# Lab notebook: nanobody designs against an anti-sigma factor antagonist

Target, an anti-sigma factor antagonist from Pseudonocardiaceae (possibly one domain of it): MMSRMSSAEFQSLSIEVGQGPSGPVLSVRGEVDTVTAPELQAGVEQAMPGSGRVLVVDLSGVTFLSSAGLSVLVQAHQRAGEAGCEVRIVTNASTARVFQLTGLTETLRLFDSADAAREA
Starting binder, a nanobody: EVKLVESGGGLVQPGGSLRLSCAASGSLSDFLIIGWYRQTPGKQRDLVADIDGDDDAAYGDSVKGRFTISRDNTKNTVYLQMNSLKPEDTAVYYCYGLSSGLVDYWGQGTQVTVSS

Predicted structure:
């Protein structure tokens, strides 16, 4: 058992929605695990823009990214392709390592800063 | 079902050392990454150290130079050598692994207490 208490007891994820030059920006902070991944999924679904626009998912404040979180991001990429829009993901060192080890750097559009994602 | 079981926690004086072990019930080669997080009450989990299949390791800033992660594939065990322990290192230490099948595994945790 991971601990006597689940990660949900720490209220461990926050998502703020903003606007960038090409579309919405989701700023994500905290832990993305099995309990919190549905919150990320809902945020992405609600923010997904129309054709020709960009959704930035900024993970620079994420301290843990589980396989459930990876699944949300892969699905977001697929849905963006179907909608004719683009998802750009801002990483930090920890999440970038996870993307590299899972082989997702060839699938997802990853950036090491919000400025890089905005200027792409 | 893969299980991760930690051992080696305990009470130690400041400046002391402990070695944690995380034994996997399956092969360590099935993990893309495996390592250690720690958690104090009321706080989020912090990365302590992890190691990938190429033996490349990453460390949390507060433990660099004091902690060393290693793995022994013949024993399916990951080790965390903790030196120069400080009261701030007091936490429950969890083994964590992400498999190549993209499944997260957590151990049950072992308490480390650094106190005079």
């Amino acid at each position: 058992m991971m601990s006597r208490m689940s990660s949900a007891e720490f209220q461990s994820l926050s998502i703020e929605v903003g606007q960038g030059p090409s579309g919405p920006v989701l700023s994500v902070r905290g832990e993305v695990d099995t309990v919190t991944a549905p919150e990320l999924q809902a945020g992405v679904e609600q923010a997904m823009p129309g054709s020709g626009r960009v959704l930035v998912v900024d993970l620079s404040g994420v301290t843990f990214l589980s396989s459930a979180g990876l699944s949300v991001l892969v699905q977001a990429h697929q849905r963006a392709g179907e909608a004719g829009c683009e998802v750009r993901i801002v990483t930090n060192a920890s999440t970038a390592r996870v993307f590299q080890l899972t082989g997702l750097t060839e699938t997802l559009r990853l950036f090491d800063s919000a400025d890089a994602a905005r200027e792409a | 079902e893969v299980k991760l079981v930690e051992s080696g926690g305990g009470l130690v004086q400041p400046g002391g050392s402990l070695r944690l072990s995380c034994a996997a019930s399956g092969s360590l080669s099935d993990f893309l990454i495996i390592g250690w997080y720690r958690q104090t009450p009321g706080k989020q989990r912090d990365l302590v150290a992890d190691i990938d299949g190429d033996d490349d390791a990453a460390y949390g800033d507060s433990v660099k130079g004091r902690f060393t992660i290693s793995r022994d594939n013949t024993k399916n065990t990951v080790y965390l050598q903790m030196n120069s322990l400080k009261p701030e290192d007091t936490a429950v230490y969890y083994c964590y692994g992400l498999s190549s099948g993209l499944v997260d595994y957590w151990g049950q945790g072992t308490q480390v207490t650094v106190s005079s």

## The site

Every structure and outcome here was computed by a prediction model; none has been measured. Residues are numbered sequentially along each chain.

The nanobody sat against two target helices and nearby loops. Its CDR2 acids D50 and D52 formed salt bridges with the target's R97, and the backbone of D56 hydrogen-bonded to the same arginine. L32, I33 and L102 lay against the target's helix residues L101 and T102. In CDR3, the D104 side chain hydrogen-bonded to the target's S67. The framework contributed too: Y37 and W106, along with CDR3's Y96, contacted the target's F64, while R45 paired with the target's E31 and D33.

## Design 1: D52S

D52, in CDR2, made a salt bridge with the target's R97 and touched its L101. D52S was predicted to be neutral for binding, so the starting design stayed the best so far. S52 kept the contact with L101 but lost the salt bridge. D50 still faced R97, which may be why the loss cost so little.

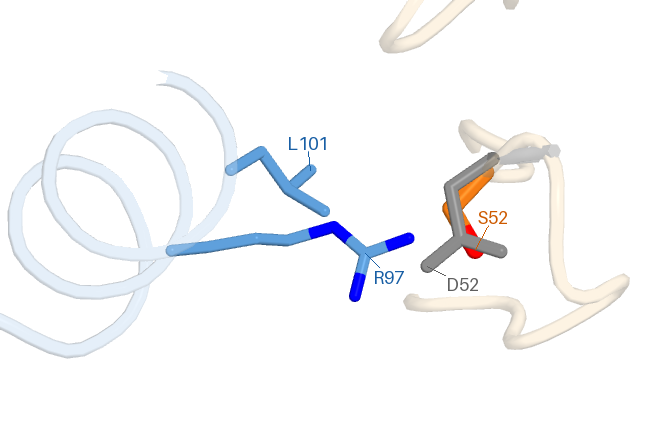
D52S in close-up, old side chain gray and new one orange, with the target's R97 and L101 in blue. These views use one predicted model apiece and draw its polar contacts as dashes; the text follows the consensus of the predictions, so the two can differ.

## Design 2: D52N, A58G, Y96F, D104N

Two of these mutations were in CDR2, where D52 and A58 both met the target's R97. The other two were in CDR3: Y96 lay against the target's F64, and D104 bonded to S67. The variant behaved in the model as a badly compromised binder and was dropped. The model could not place it reliably, so its contacts can't be read. Removing two negative charges may have hurt, but the four mutations can't be separated.

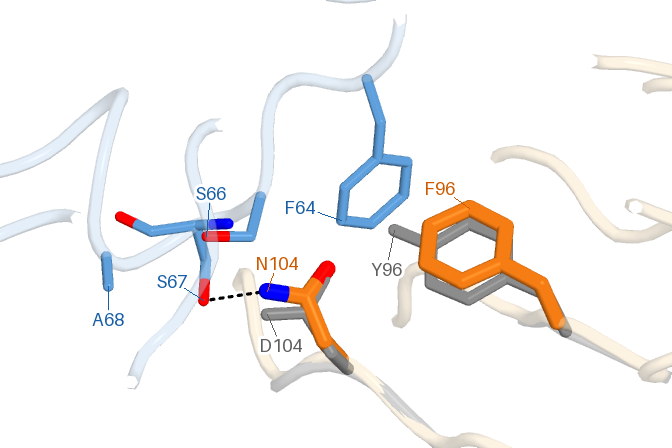
D104N and Y96F in close-up, with the target's F64, S66, S67 and A68.

## Design 3: D50S, D52I, D56K, V103N

D50 and D52 held the target's R97 by charge, and D56 held it through its backbone. V103, in CDR3, had no steady contact. Together, these mutations were predicted to weaken binding to the target greatly, and the best design so far was unchanged. Again no trustworthy placement emerged. One likely factor is charge: three acids were gone, and K56 put a positive group near a positive arginine.

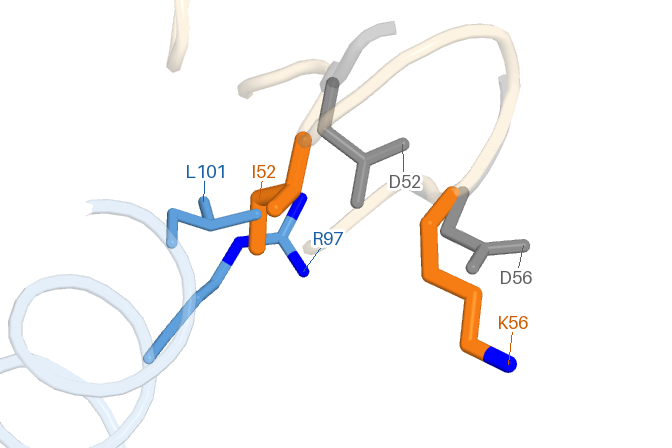
D52I and D56K in close-up, laid onto the earlier design's pose, with the target's R97 and L101.

## Design 4: A58F

A58, in CDR2, was a small side chain resting on the target's R97. With A58F, the predicted interface was plausibly more stable, a plain gain, and the mutation was carried forward. F58 still met R97 and now also reached the target's A93 and S94. The larger aromatic ring probably covers helix surface that alanine was too short to reach.

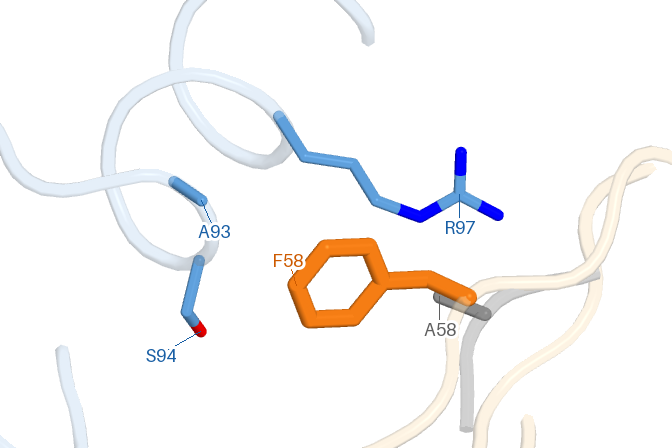
A58F in close-up, with the target's A93, S94 and R97.

## Design 5: L32M, D52G, A57N, L98I

L32 (CDR1) touched the target's T102, and D52 bridged to R97 and met L101. A57 made slight contact with R97, as did L98 (CDR3) with S67 and T102. Basically, this set was predicted to push binding downward, and it was not kept. M32 held T102, I98 met it more firmly, and D56 gained a salt bridge with R97. However, G52 kept only faint contacts, I33 came off R97, and D104 came off S66. Glycine has no side chain to offer, a possible part of the loss, though the mutations were not tested apart.

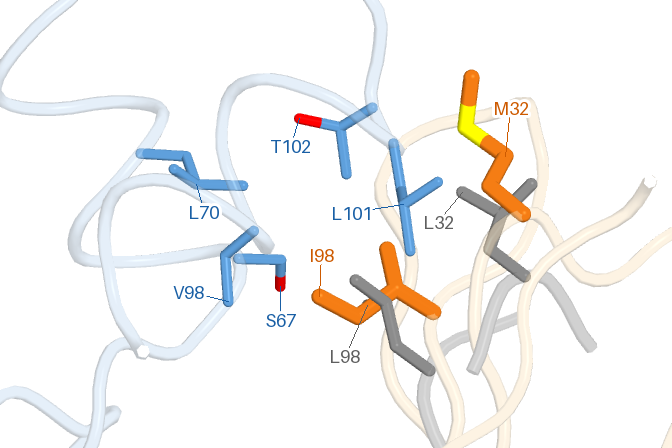
L98I and L32M in close-up, with the target's S67, L70, V98, L101 and T102.

## Design 6: S29L, I33L, A57P, L102I

S29 (CDR1) had no steady contact. I33 touched the target's R97 and L101, and A57 grazed R97. L102 (CDR3) met T102, and its backbone hydrogen-bonded to S67. The combination was predicted to be favorable for binding, a plain improvement, and all four mutations joined A58F in the best design so far. I102 lost the backbone bond but touched both S67 and T102. L33 kept only L101, while the unchanged L32 gained L101 and D52 rested more closely on R97. Fuller greasy contact with L101 may have helped; which mutation mattered is unknown.

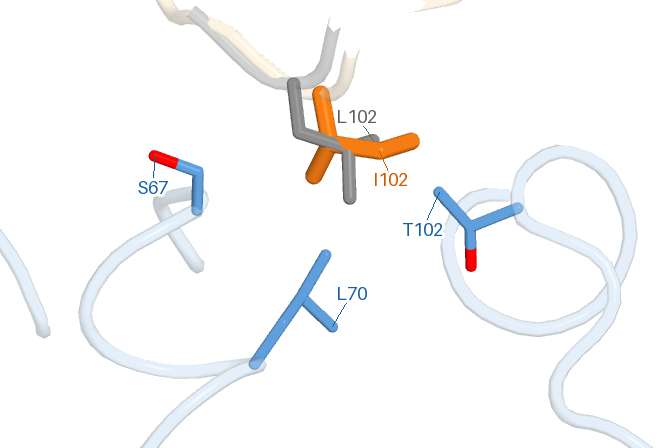
L102I in close-up, with the target's S67, L70 and T102.

## Design 7: I51R, D52V, D56S, L98I

I51, in CDR2, lightly touched the target's R97. D52 bridged to it, and D56 held it through its backbone. L98 brushed V98 and T102 on the target. The variant behaved in the prediction as a severely compromised binder and was set aside. R51, S56 and I98 had no steady contacts, and V52 kept only L101. F58 also lost S94. Adding an arginine while removing two acids beside the target's own arginine was probably unfavorable.

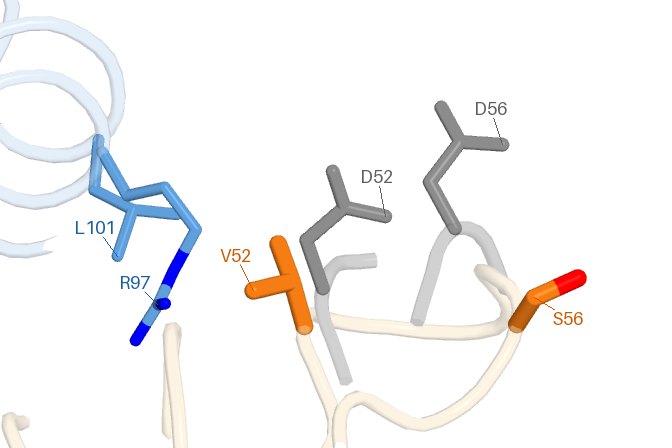
D52V and D56S in close-up, with the target's R97 and L101.

## Design 8: L33F, D56W, P57Y, F58E

L33 lay on the target's L101. D56 bonded to R97 through its backbone, P57 grazed R97, and F58 covered A93, S94 and R97. These CDR1 and CDR2 mutations were predicted to weaken binding to the target greatly, leaving the best design as it was. F33 added contact with the target's V98, W56 kept the backbone bond, and E58 formed a salt bridge with R97. Yet E58 no longer touched A93 or S94, so the new charge pair perhaps didn't repay the lost aromatic surface.

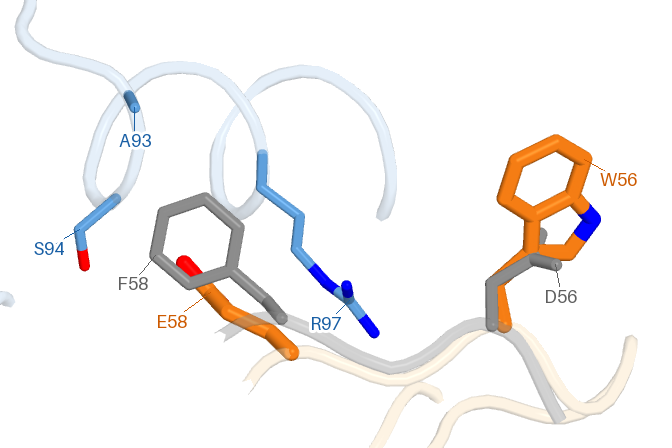
F58E and D56W in close-up, with the target's A93, S94 and R97.

## Design 9: I51W

I51 made only slight contact with the target's R97. After I51W, the predicted interface was plausibly far less stable, and the mutation was rejected. W51 still only grazed R97. Its neighbors shifted: L32 lost L101, D52 lost its packing against R97, and D56 lost its backbone bond, though I102 gained one to S67. Tryptophan's bulk may have disturbed the loop.

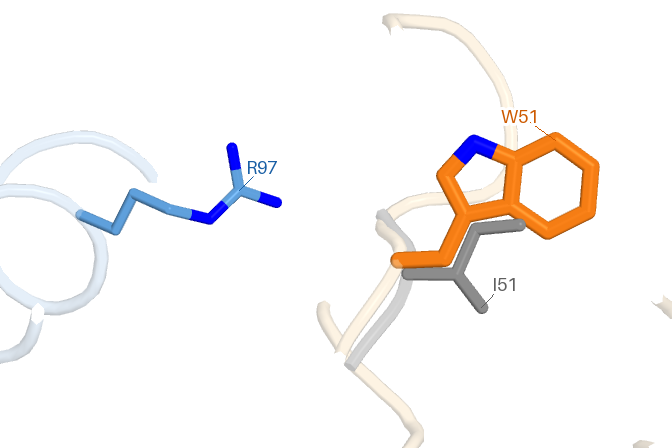
I51W in close-up, with the target's R97.

## Design 10: D50N, D52N, D56N, L98Y

The three CDR2 aspartates all met the target's R97, and L98 brushed V98 and T102. Basically, the combination was predicted to push binding sharply downward, and it was not adopted. N50 and N56 hydrogen-bonded to R97, and Y98 gained contact with the target's S67, L70 and V98. Asparagine can hydrogen-bond but carries no charge, so losing all the salt bridges to R97 may have outweighed those gains.

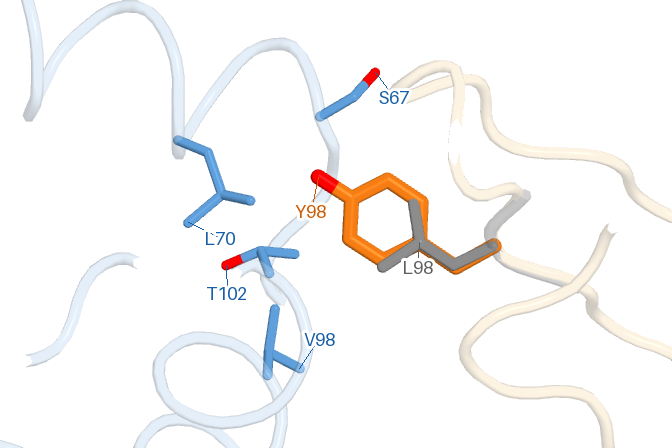
L98Y in close-up, with the target's S67, L70, V98 and T102.

## Design 11: L32Q, F58D, Y96I, D104N

L32 touched the target's L101 and T102, F58 covered A93, S94 and R97, Y96 met F64, and D104 bonded to S67. The set was predicted to be highly unfavorable for binding, so the best design stood. The modelled placement was too uncertain to show new contacts. Q32 and D58 put polar groups where greasy ones had been, a plausible but unproven cause.

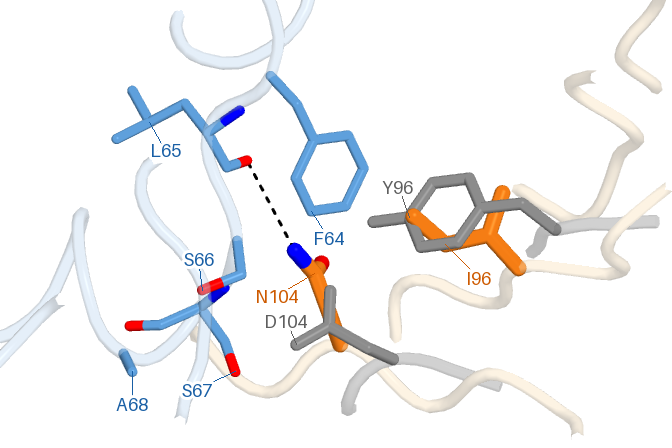
D104N and Y96I in close-up, with the target's F64, L65, S66, S67 and A68.

## Design 12: I102L

I102, in CDR3, touched the target's S67 and T102. The variant behaved in the model as a binder equivalent to the best design so far, which was kept. L102 recovered the backbone hydrogen bond to S67 and still met T102. The two side chains are similar in size and greasiness, so either probably serves. That also suggests L102I was not the main source of design 6's gain.

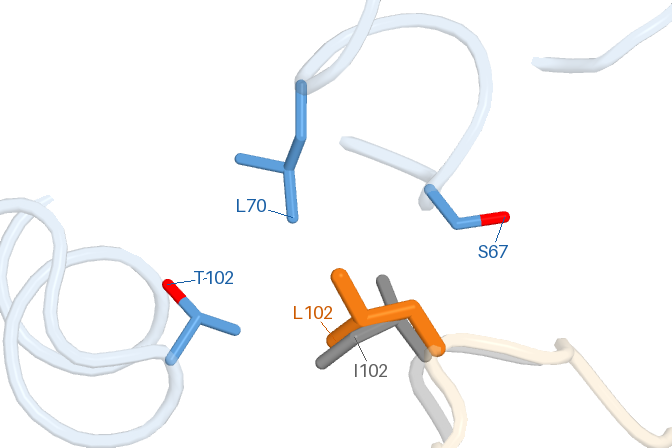
I102L in close-up, with the target's S67, L70 and T102.

## Design 13: I51K

I51 was tested again, still only grazing the target's R97. This CDR2 mutation was predicted to weaken binding to the target, and it was discarded. K51 grazed R97 just as lightly, while F58 lost S94. Placing one positive charge near another is a likely penalty.

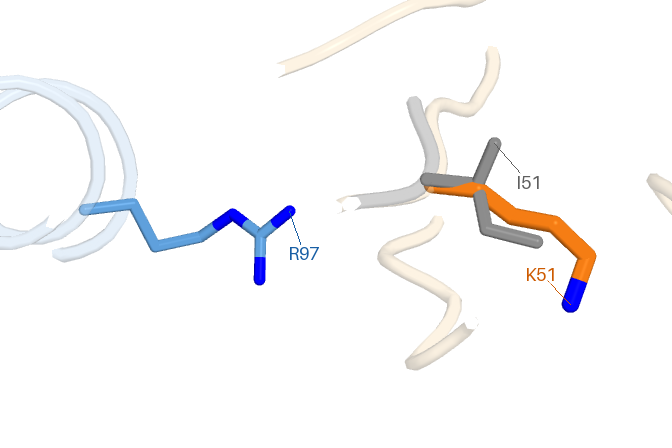
I51K in close-up, with the target's R97.

## Design 14: D52S, on the improved background

D52 now both bridged to and packed against the target's R97, and touched L101. After D52S, the predicted interface was plausibly as stable as before, and the best design was unchanged. S52 kept only L101. As in design 1, D50's remaining charge may have compensated.

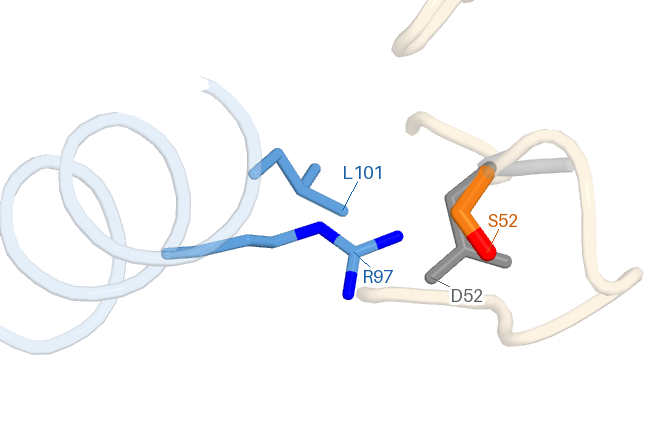
D52S in close-up, with the target's R97 and L101.

## Design 15: F58W

F58 spread over the target's A93, S94 and R97. Basically, F58W was predicted to push binding downward, and phenylalanine was retained. W58 touched only R97, and D52 lost its packing there too. The larger ring system perhaps couldn't settle into the same space.

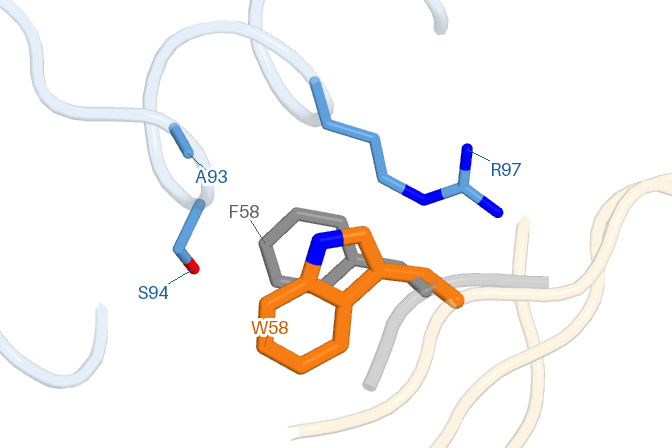
F58W in close-up, with the target's A93, S94 and R97.

## Design 16: L32F, F58M, Y96K, I102L

L32 met the target's L101 and T102, F58 covered A93, S94 and R97, Y96 lay on F64, and I102 touched S67 and T102. Together the mutations were predicted to be strongly unfavorable for binding, and none was kept. F32 and K96 held their old contacts, and L102 regained the backbone bond to S67. M58 lost S94, and D104 lost its packing against S67. Methionine and lysine both gave up aromatic rings, a possible cause; I102L alone had been neutral.

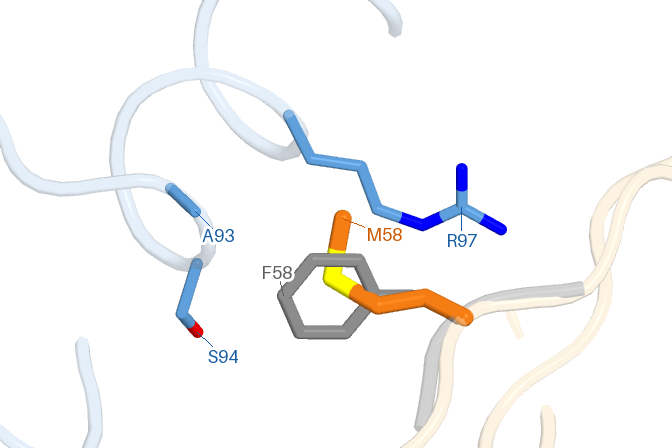
F58M in close-up, with the target's A93, S94 and R97.

## Design 17: I51P

I51 still grazed the target's R97. The variant behaved in the model as a severely compromised binder and was not carried forward. P51 grazed R97 too, but D52 lost every contact with R97 and L101, while D50 packed against R97. Proline's rigid ring may have reshaped the loop; D52's lost contacts alone seem too little to explain the drop, given how well D52S was tolerated.

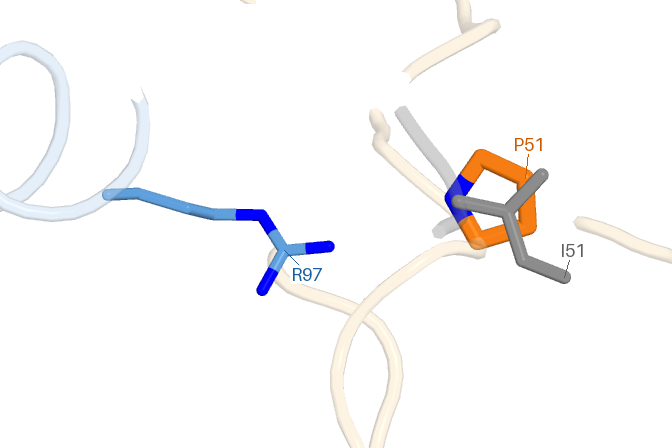
I51P in close-up, with the target's R97.

## The overall best

The best design overall was the one from design 6, carrying S29L, I33L, A57P, A58F and L102I. It was predicted to be far better than the start.

Final binder sequence: EVKLVESGGGLVQPGGSLRLSCAASGSLLDFLLIGWYRQTPGKQRDLVADIDGDDDPFYGDSVKGRFTISRDNTKNTVYLQMNSLKPEDTAVYYCYGLSSGIVDYWGQGTQVTVSS

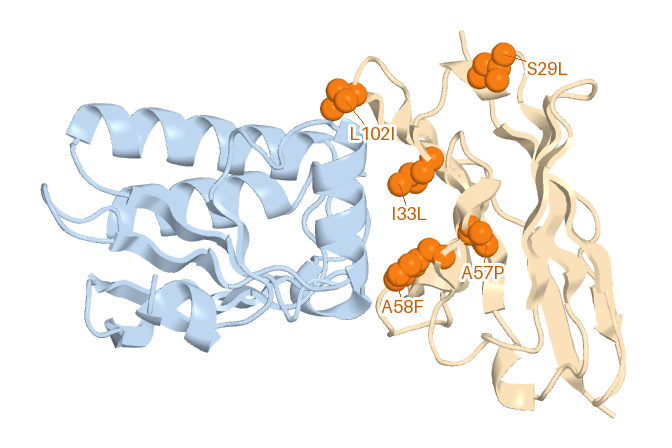
The whole final complex, target pale blue and binder pale orange, with the changed side chains as orange spheres.

## What this target wants from a binder

The predictions favor a phenylalanine at position 58, spread over the target's A93, S94 and R97. Alanine was too small and tryptophan did worse; glycine, acids and methionine appeared only in losing combinations.

Near the target's R97, they favor keeping negative charge in CDR2. D52 alone could become serine at no clear cost, but sets that removed several acids fell far behind. D50 and D56 were never tested alone, so their separate worth is open.

Position 51 favors isoleucine, despite its slight contact. Tryptophan, lysine and proline each lost ground on their own, so bulk, positive charge and rigidity are best avoided there.

Against the target's L101 and T102, the modelled interface uses greasy side chains at 32, 33 and 102, with leucine and isoleucine interchangeable at 102. Y96 near the target's F64 and D104 at its S67 are prudent to keep, though they changed only within failing groups. The framework contacts from Y37, Q44, R45 and W106 were never varied, so their importance is only inferred from the modelled structure.